# Side-chain recognition between a nanobody and a DUF3783 protein

The target was a DUF3783 domain-containing protein from Lachnospiraceae.

Target sequence: MEKKILYIHRKDVDKVNKVRGVAIIRKIRLLSAPEEEILSLPEDAELLKFIGFSPKEVGEFLTDLKKLGIRVDLKCMETEHNRDWSLLQLYKELEEEHQYMTARRQEQQNEENPS

Starting nanobody, numbered sequentially along its chain: QVQLVESGGGLVQAGGSLRLSCAASGNISDFRYVGWYRQTPGSQRELVATIGIRNGNFAGNTNYVDSVKGRFTISGDNAKNTVYLQMSSLKPEDTAVYYCNLLRTLMPPSGNYYYWGQGTQVTVSS

The predicted pose of the binder on its target:
């Protein structure tokens, strides 16, 4: 299956160019989304979706981003479950999941290192 | 780790009913959905139904593929940590191995965000 990414950052053009540059070097196809769907997101929205990647290939791509000082919190792989979701639905699910996971990590740290 | 055990498959005549169970062991709080999938030999796995998980509980948000709407019902029992697929008005086309799976949307650090069990065979005779 051909490897593709959808990367969106509504504000930071320099970051978009760097992420797209890594994809081009690795011969990964760049997807776009309809403008009206992008405009429905919060003004600071950022997300990264991988299509057709193995977990190893995702790790290699994220390592390249890290070498450039780039971190993307809201990232996912396309699955049978989410492939038909609108961009806004995907963003909200990722955001909710990220907030939940961040809160759980903080609770685990408090249990292991109470003070 | 979380383990999933599917059960309840079998042979049934067309028009009949069957209830599948998916028992989860361990903490499911890191996941967003339980999905039922099915697969026939030589085909990709097909999503059948999902039910949402919120804070380790089945949340009642259900979704179905069009081919099973009105015939299948997914539900959860929080006390038993078990998800059910109630199948009614079964057709020969529903013959498949049925799998349940735990899913999340946000990519985990390990790169693996769902698990497949052994499945349970459903055979619908005409």

All structures and binding outcomes described here came from computational prediction, and none was measured by experiment.

1. The mutation T105->L, in the nanobody's CDR3, was predicted to enhance affinity relative to the starting design. Threonine had rested against target E93 and L94 and hydrogen-bonded to E97. Leucine gave up the polar contact, kept E93 and L94, and reached W85, suggesting that nonpolar bulk suited this site. The gain came even though nanobody R32 lost its contacts with target E96 and E97, and nanobody Y33 its hydrogen bond to E93. This mutant became the reference, the best design so far and the basis for further mutations.

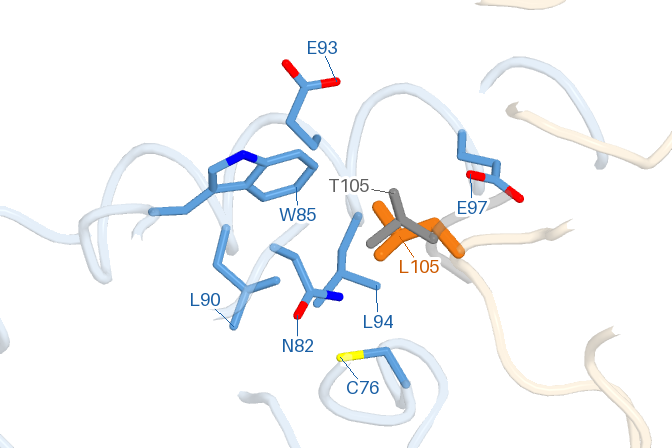
T105->L among target W85, E93, L94 and E97, with the old side chain in gray, the new one in orange and target residues in blue. Here and below, any dashes link polar atoms that lie close in one sampled model; a bond that most other predictions lack is treated as absent in the text.

2. L106->V, at the next CDR3 position, was computed to be strongly unfavorable. Leucine had nestled among target L74, L94, E97 and H98, with a backbone hydrogen bond to E97. The mutant could not be placed reliably on the target. Valine is shorter and branches closer to the backbone, so it may have failed to fill the same space. L106 was retained.

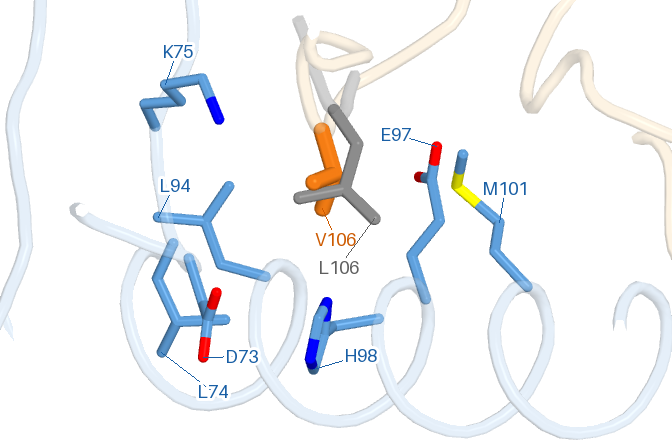
L106->V with target L74, L94, E97 and H98.

3. A mutant combining R32->W in CDR1 with M107->L in CDR3 was predicted to bind more tightly. Arginine had formed salt bridges with target E93 and E97, whereas tryptophan hydrogen-bonded to E93 and lay against E96, E97 and Y100. L107 preserved methionine's contacts with target F50, K75 and C76, including the main-chain hydrogen bond to K75, but lost V58 and M77. Elsewhere, nanobody Y33 regained its bond to E93 and D30 lost contact with target M101. The broad indole ring may have helped, although the two effects were not separated. Both mutations entered the reference.

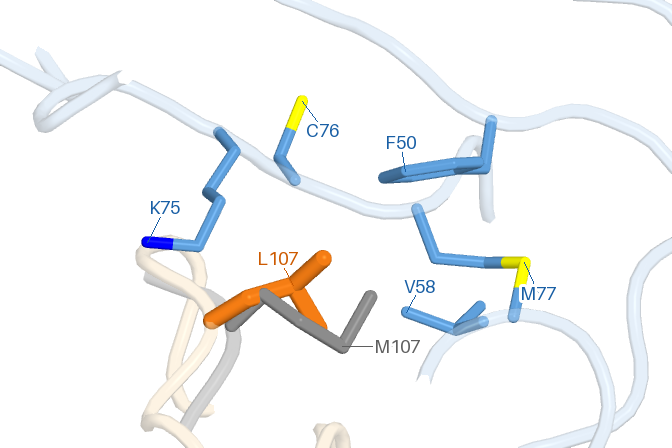
M107->L with target F50, V58, K75, C76 and M77.

4. P108->Y in CDR3 was predicted to be tolerated, leaving affinity about the same. Neither proline nor tyrosine made a persistent contact with the target, which fitted the neutral result, although nanobody L105 lost touch with target C76 and L94. The reference was unchanged.

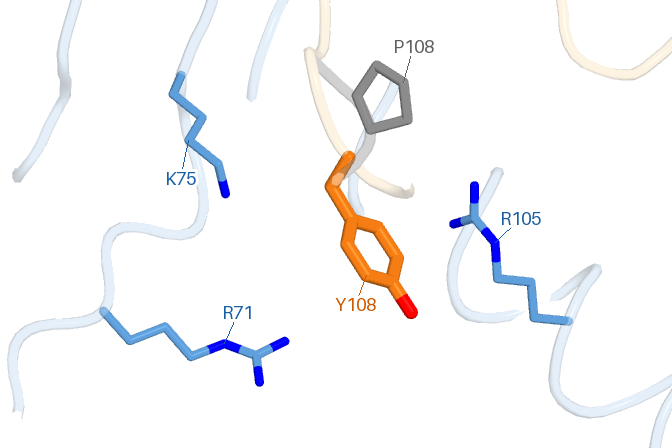
P108->Y with target R71, K75 and R105.

5. Introducing S29->Y in CDR1 together with L106->Y and L107->F in CDR3 was expected to reduce affinity sharply. Serine had only grazed target Y100, M101 and R104, but the leucines had been well seated, L106 against L74, L94, E97 and H98, and L107 against F50, K75 and C76. No dependable binding arrangement emerged. Adjacent aromatic rings may have crowded sites that suited leucine, though no single mutation could be blamed. None was kept.

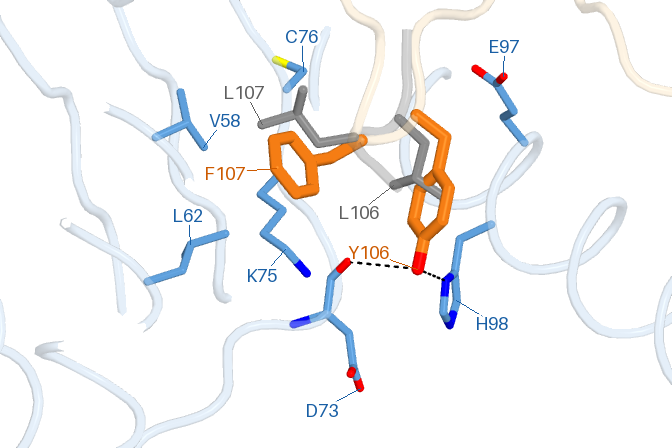
L106->Y and L107->F with target V58, K75, C76, E97 and H98.

6. The CDR3 mutant L103->A, L105->I, L107->Q was predicted to bind more weakly. Alanine lost leucine's contact with target H81. I105 still met W85, E93, L94 and E97 and added H81, but no longer reached C76, N82 or L90. Q107 kept the main-chain bond to K75 while exchanging F50 for V58 and M77. Nanobody Y33 also lost its hydrogen bond to target E93. A poorer fit at 105 or a polar amide in the largely nonpolar site at 107 could have been responsible. The reference stood.

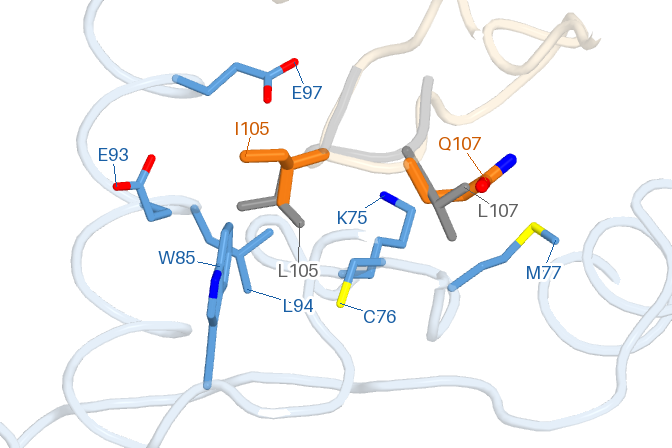
L105->I and L107->Q with target K75, C76, M77, W85, E93 and L94.

7. Together, W32->N in CDR1 and L103->F and G111->V in CDR3 were predicted to be severely damaging. In the reference, W32 had bonded to target E93 and covered E96, E97 and Y100, L103 had met H81, and G111 had brushed V58. The modelled complex was too uncertain to show new contacts. Loss of the large ring was a plausible cause, as was restricting a flexible glycine. The mutant was discarded.

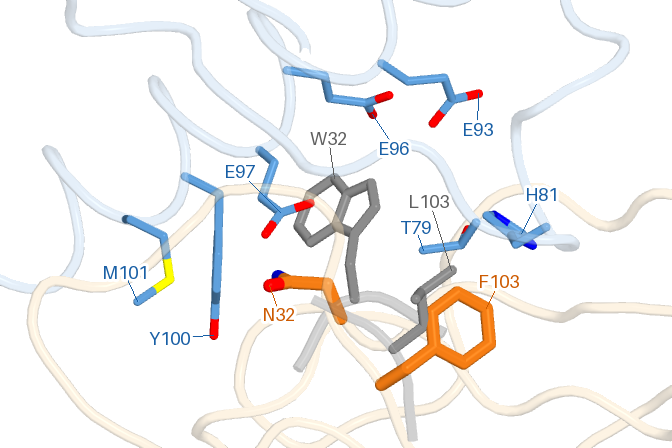
W32->N and L103->F with target H81, E93, E96, E97 and Y100.

8. D30->E and Y33->R in CDR1, combined with N55->G in CDR2, were computed to be unfavorable. The longer acid at 30 lost the salt bridge to target R104, although nanobody S29 gained a hydrogen bond to that residue. R33 formed salt bridges with target E93 and E96 but surrendered tyrosine's contacts with H81 and W85. Glycine preserved the backbone bond from position 55 to target Y100. The new ion pairs apparently did not repay the losses, and the mutations were dropped.

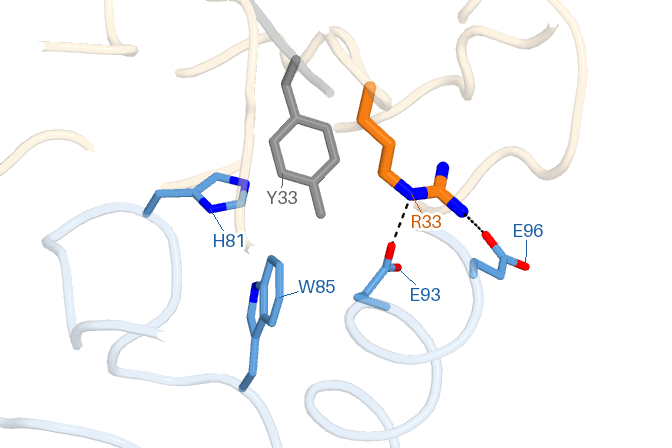
Y33->R with target H81, W85, E93 and E96.

9. On its own, D30->Y in CDR1 was expected to reduce affinity. Tyrosine leaned against target R104 and hydrogen-bonded to Q108, but could not reproduce aspartate's salt bridge with R104. A well-placed negative charge seemed to be worth more here than added surface, and D30 stayed.

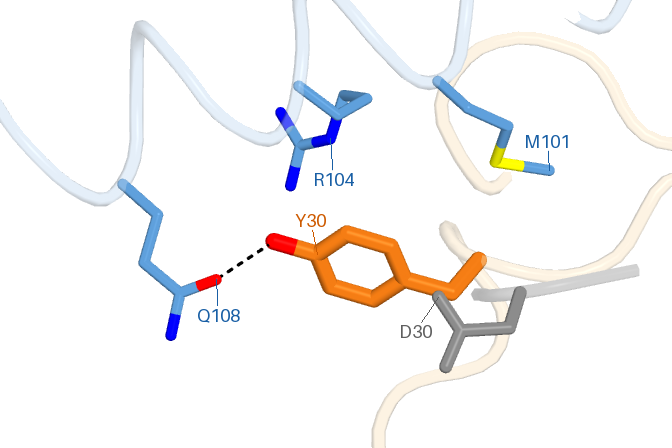
D30->Y with target M101, R104 and Q108.

10. With Y33->R as its only mutation, the nanobody was predicted to bind more weakly. The hydrogen bond from this CDR1 position to target E93 became a salt bridge, while the contacts with H81 and W85 disappeared. Tyrosine's fit against those rings probably mattered more than matching the nearby charge. The reference kept Y33.

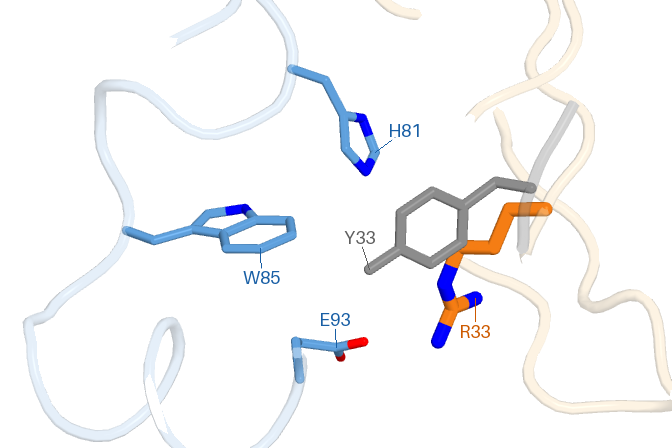
Y33->R with target H81, W85 and E93.

11. The combination of S29->E and D30->E in CDR1 with N55->I in CDR2 was predicted to be damaging. E29 took over the salt bridge to target R104, while E30 lost it and merely skimmed M101. Isoleucine replaced the backbone hydrogen bond to target Y100 with a nonpolar contact. As in mutant 8, glutamate did not reproduce aspartate's pairing at 30, but its share of the penalty was unknown. Nothing was carried forward.

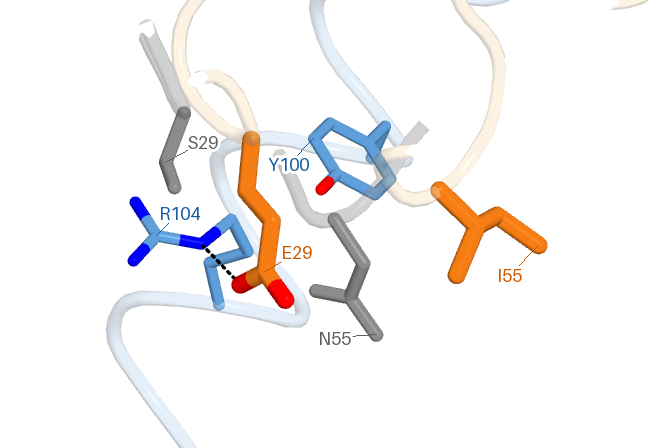
S29->E and N55->I with target Y100 and R104.

12. Pairing L105->I with L107->R in CDR3 was computed to be highly unfavorable. L105 had fitted among target C76, N82, W85, L90, E93 and L94, and L107 against F50, K75 and C76. The mutant had no trustworthy position on the target. Mutant 6 had carried I105 with a smaller penalty, which cast suspicion on placing a positive charge beside F50 and K75, although the backgrounds differed. Both leucines remained.

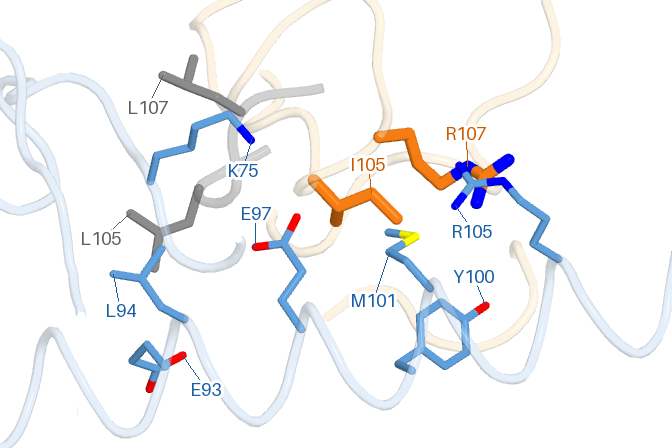
L105->I and L107->R, superimposed on the reference complex, with target K75, E93, L94 and E97.

13. The single CDR1 mutation W32->Q was expected to cause a large loss of affinity. Tryptophan's contacts with target E93, E96, E97 and Y100 gave way to an interface that could not be modelled with certainty. Glutamine can donate a hydrogen bond, as tryptophan had to E93, but lacks its broad, flat face. Together with mutant 7, this suggested that a smaller amide could not stand in for the ring. W32 was retained.

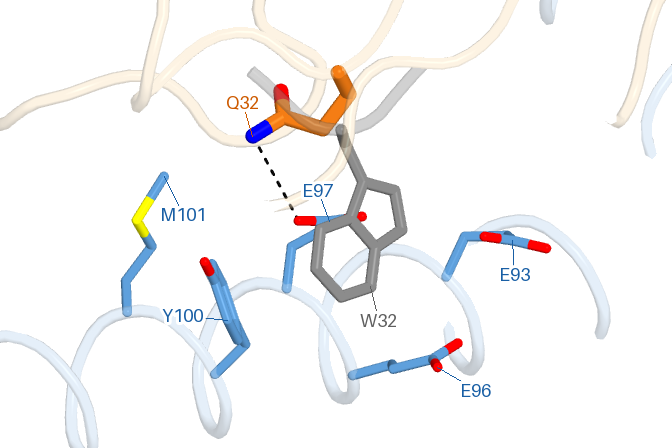
W32->Q with target E93, E96, E97 and Y100.

14. A mutant bearing Y33->R in CDR1 and R104->L in CDR3 was predicted to bind far more weakly. Y33 had engaged target H81, W85 and E93, whereas the nanobody's R104 had only lightly contacted target E97. No reliable complex was obtained. Since Y33->R alone had cost less, R104->L appeared to add harm in this background. Its sparse contacts did not explain why, though a positive charge near an acidic surface may have been useful. Neither mutation was adopted.

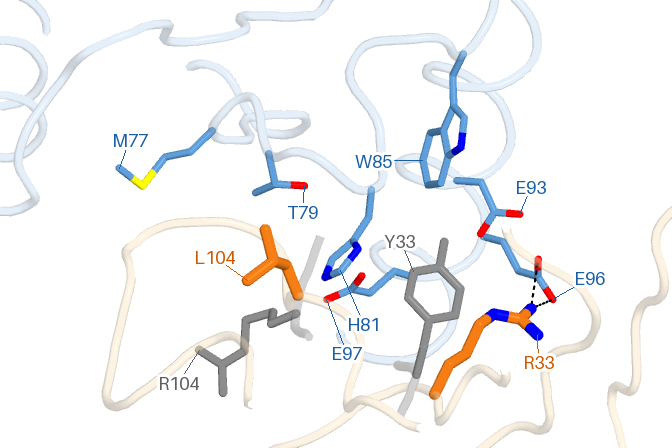
Y33->R and R104->L with target H81, W85, E93, E96 and E97.

15. L103->F alone, in CDR3, was predicted to be advantageous. Both side chains contacted only target H81, so the gain was not explained by any new partner, although an aromatic ring may have sat better against the histidine. The result also suggested that the other mutations had caused the loss in mutant 7. This design became the reference.

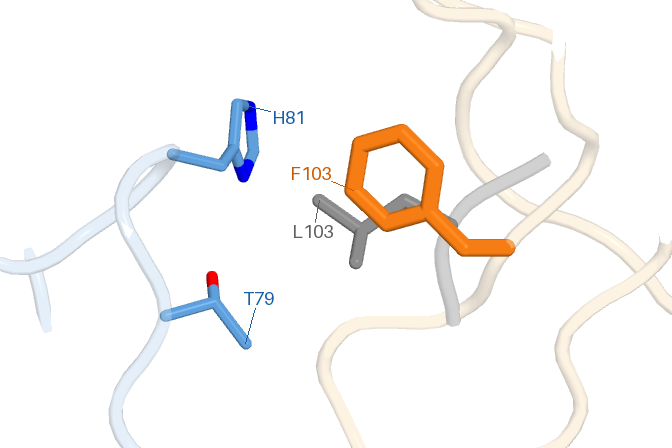
L103->F with target T79 and H81.

16. S29->M in CDR1, with F103->A and P108->Y in CDR3, was expected to enhance affinity. Methionine kept the backbone hydrogen bond to target Y100 and added a contact with R104. Alanine relinquished H81. Y108 lay against target R105, where proline had only skirted K75. Nanobody P109 now met target M101 and R105, and D30 also reached M101. These gains along the target helix may have outweighed the loss at 103. Because P108->Y had been neutral in an earlier background and A103 had appeared in an unfavorable mutant, credit belonged only to the combination. All three entered the reference.

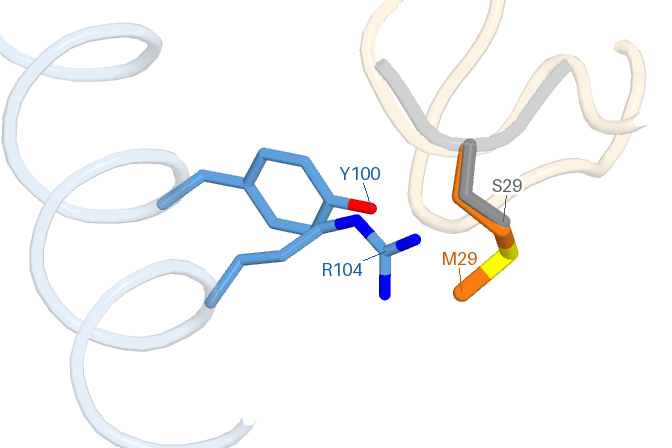
S29->M with target Y100 and R104.

17. V34->M in CDR1 was predicted to be strongly damaging. Neither residue made a lasting contact with the target, so the interface offered no direct explanation. This position commonly points into a nanobody's core, and a longer side chain might have disturbed the support for neighboring W32 and Y33. Valine was kept.

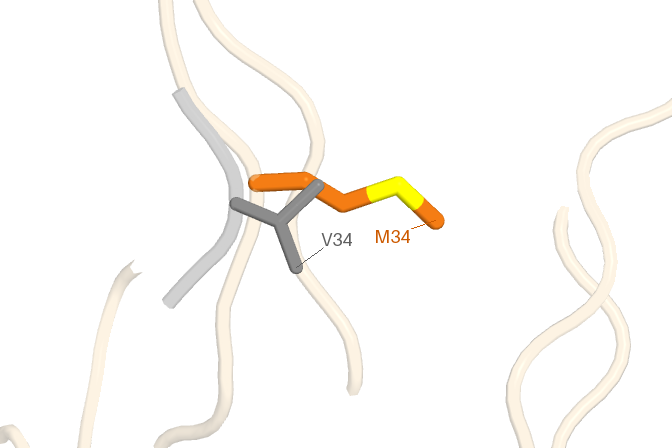
V34->M, with no target residue close enough to be drawn.

The best design was mutant 16, which differed from the start by S29->M, R32->W, L103->A, T105->L, M107->L and P108->Y. It was predicted to bind far more tightly than the starting nanobody, and its interface was modelled with confidence.

Final sequence: QVQLVESGGGLVQAGGSLRLSCAASGNIMDFWYVGWYRQTPGSQRELVATIGIRNGNFAGNTNYVDSVKGRFTISGDNAKNTVYLQMSSLKPEDTAVYYCNLARLLLYPSGNYYYWGQGTQVTVSS

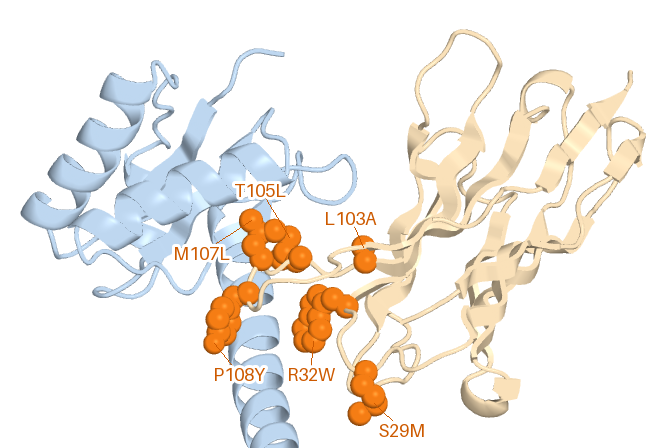
The whole final complex, with the target in pale blue, the nanobody in pale orange and the side chains that differ from the start as orange spheres.

Overall, the predictions favored three consecutive leucines in CDR3 as the center of the interface. L105 lay among target C76, W85, L90, E93 and L94, L106 against L74, E97, H98 and M101, and L107 against F50, K75, C76 and M77. Their backbone also hydrogen-bonded to target E97 and K75. In CDR1, the predictions favored tryptophan at 32 across target E93, E96, E97 and Y100, tyrosine at 33 against H81, and aspartate at 30 paired with R104. Nanobody M29, Y108 and P109 extended the contact along target R104 and R105, while position 103 could be aromatic or, in the right combination, small. The unmutated L47, T50 and R54 supplied further contacts with target E80, H81, E93 and E96.

The predictions argued against valine at 106, smaller amides at 32, arginine at 33, tyrosine at 30 and methionine at 34. Less certainly, because they were seen only in combinations, they disfavored glutamate at 30, loss of the nanobody's R104, isoleucine at 105, aromatics at 106 and 107, and polar or charged residues at 107. Although the target surface was rich in glutamates, the computed preference was for well-fitted nonpolar and aromatic side chains, with salt bridges useful where they did not displace that fit.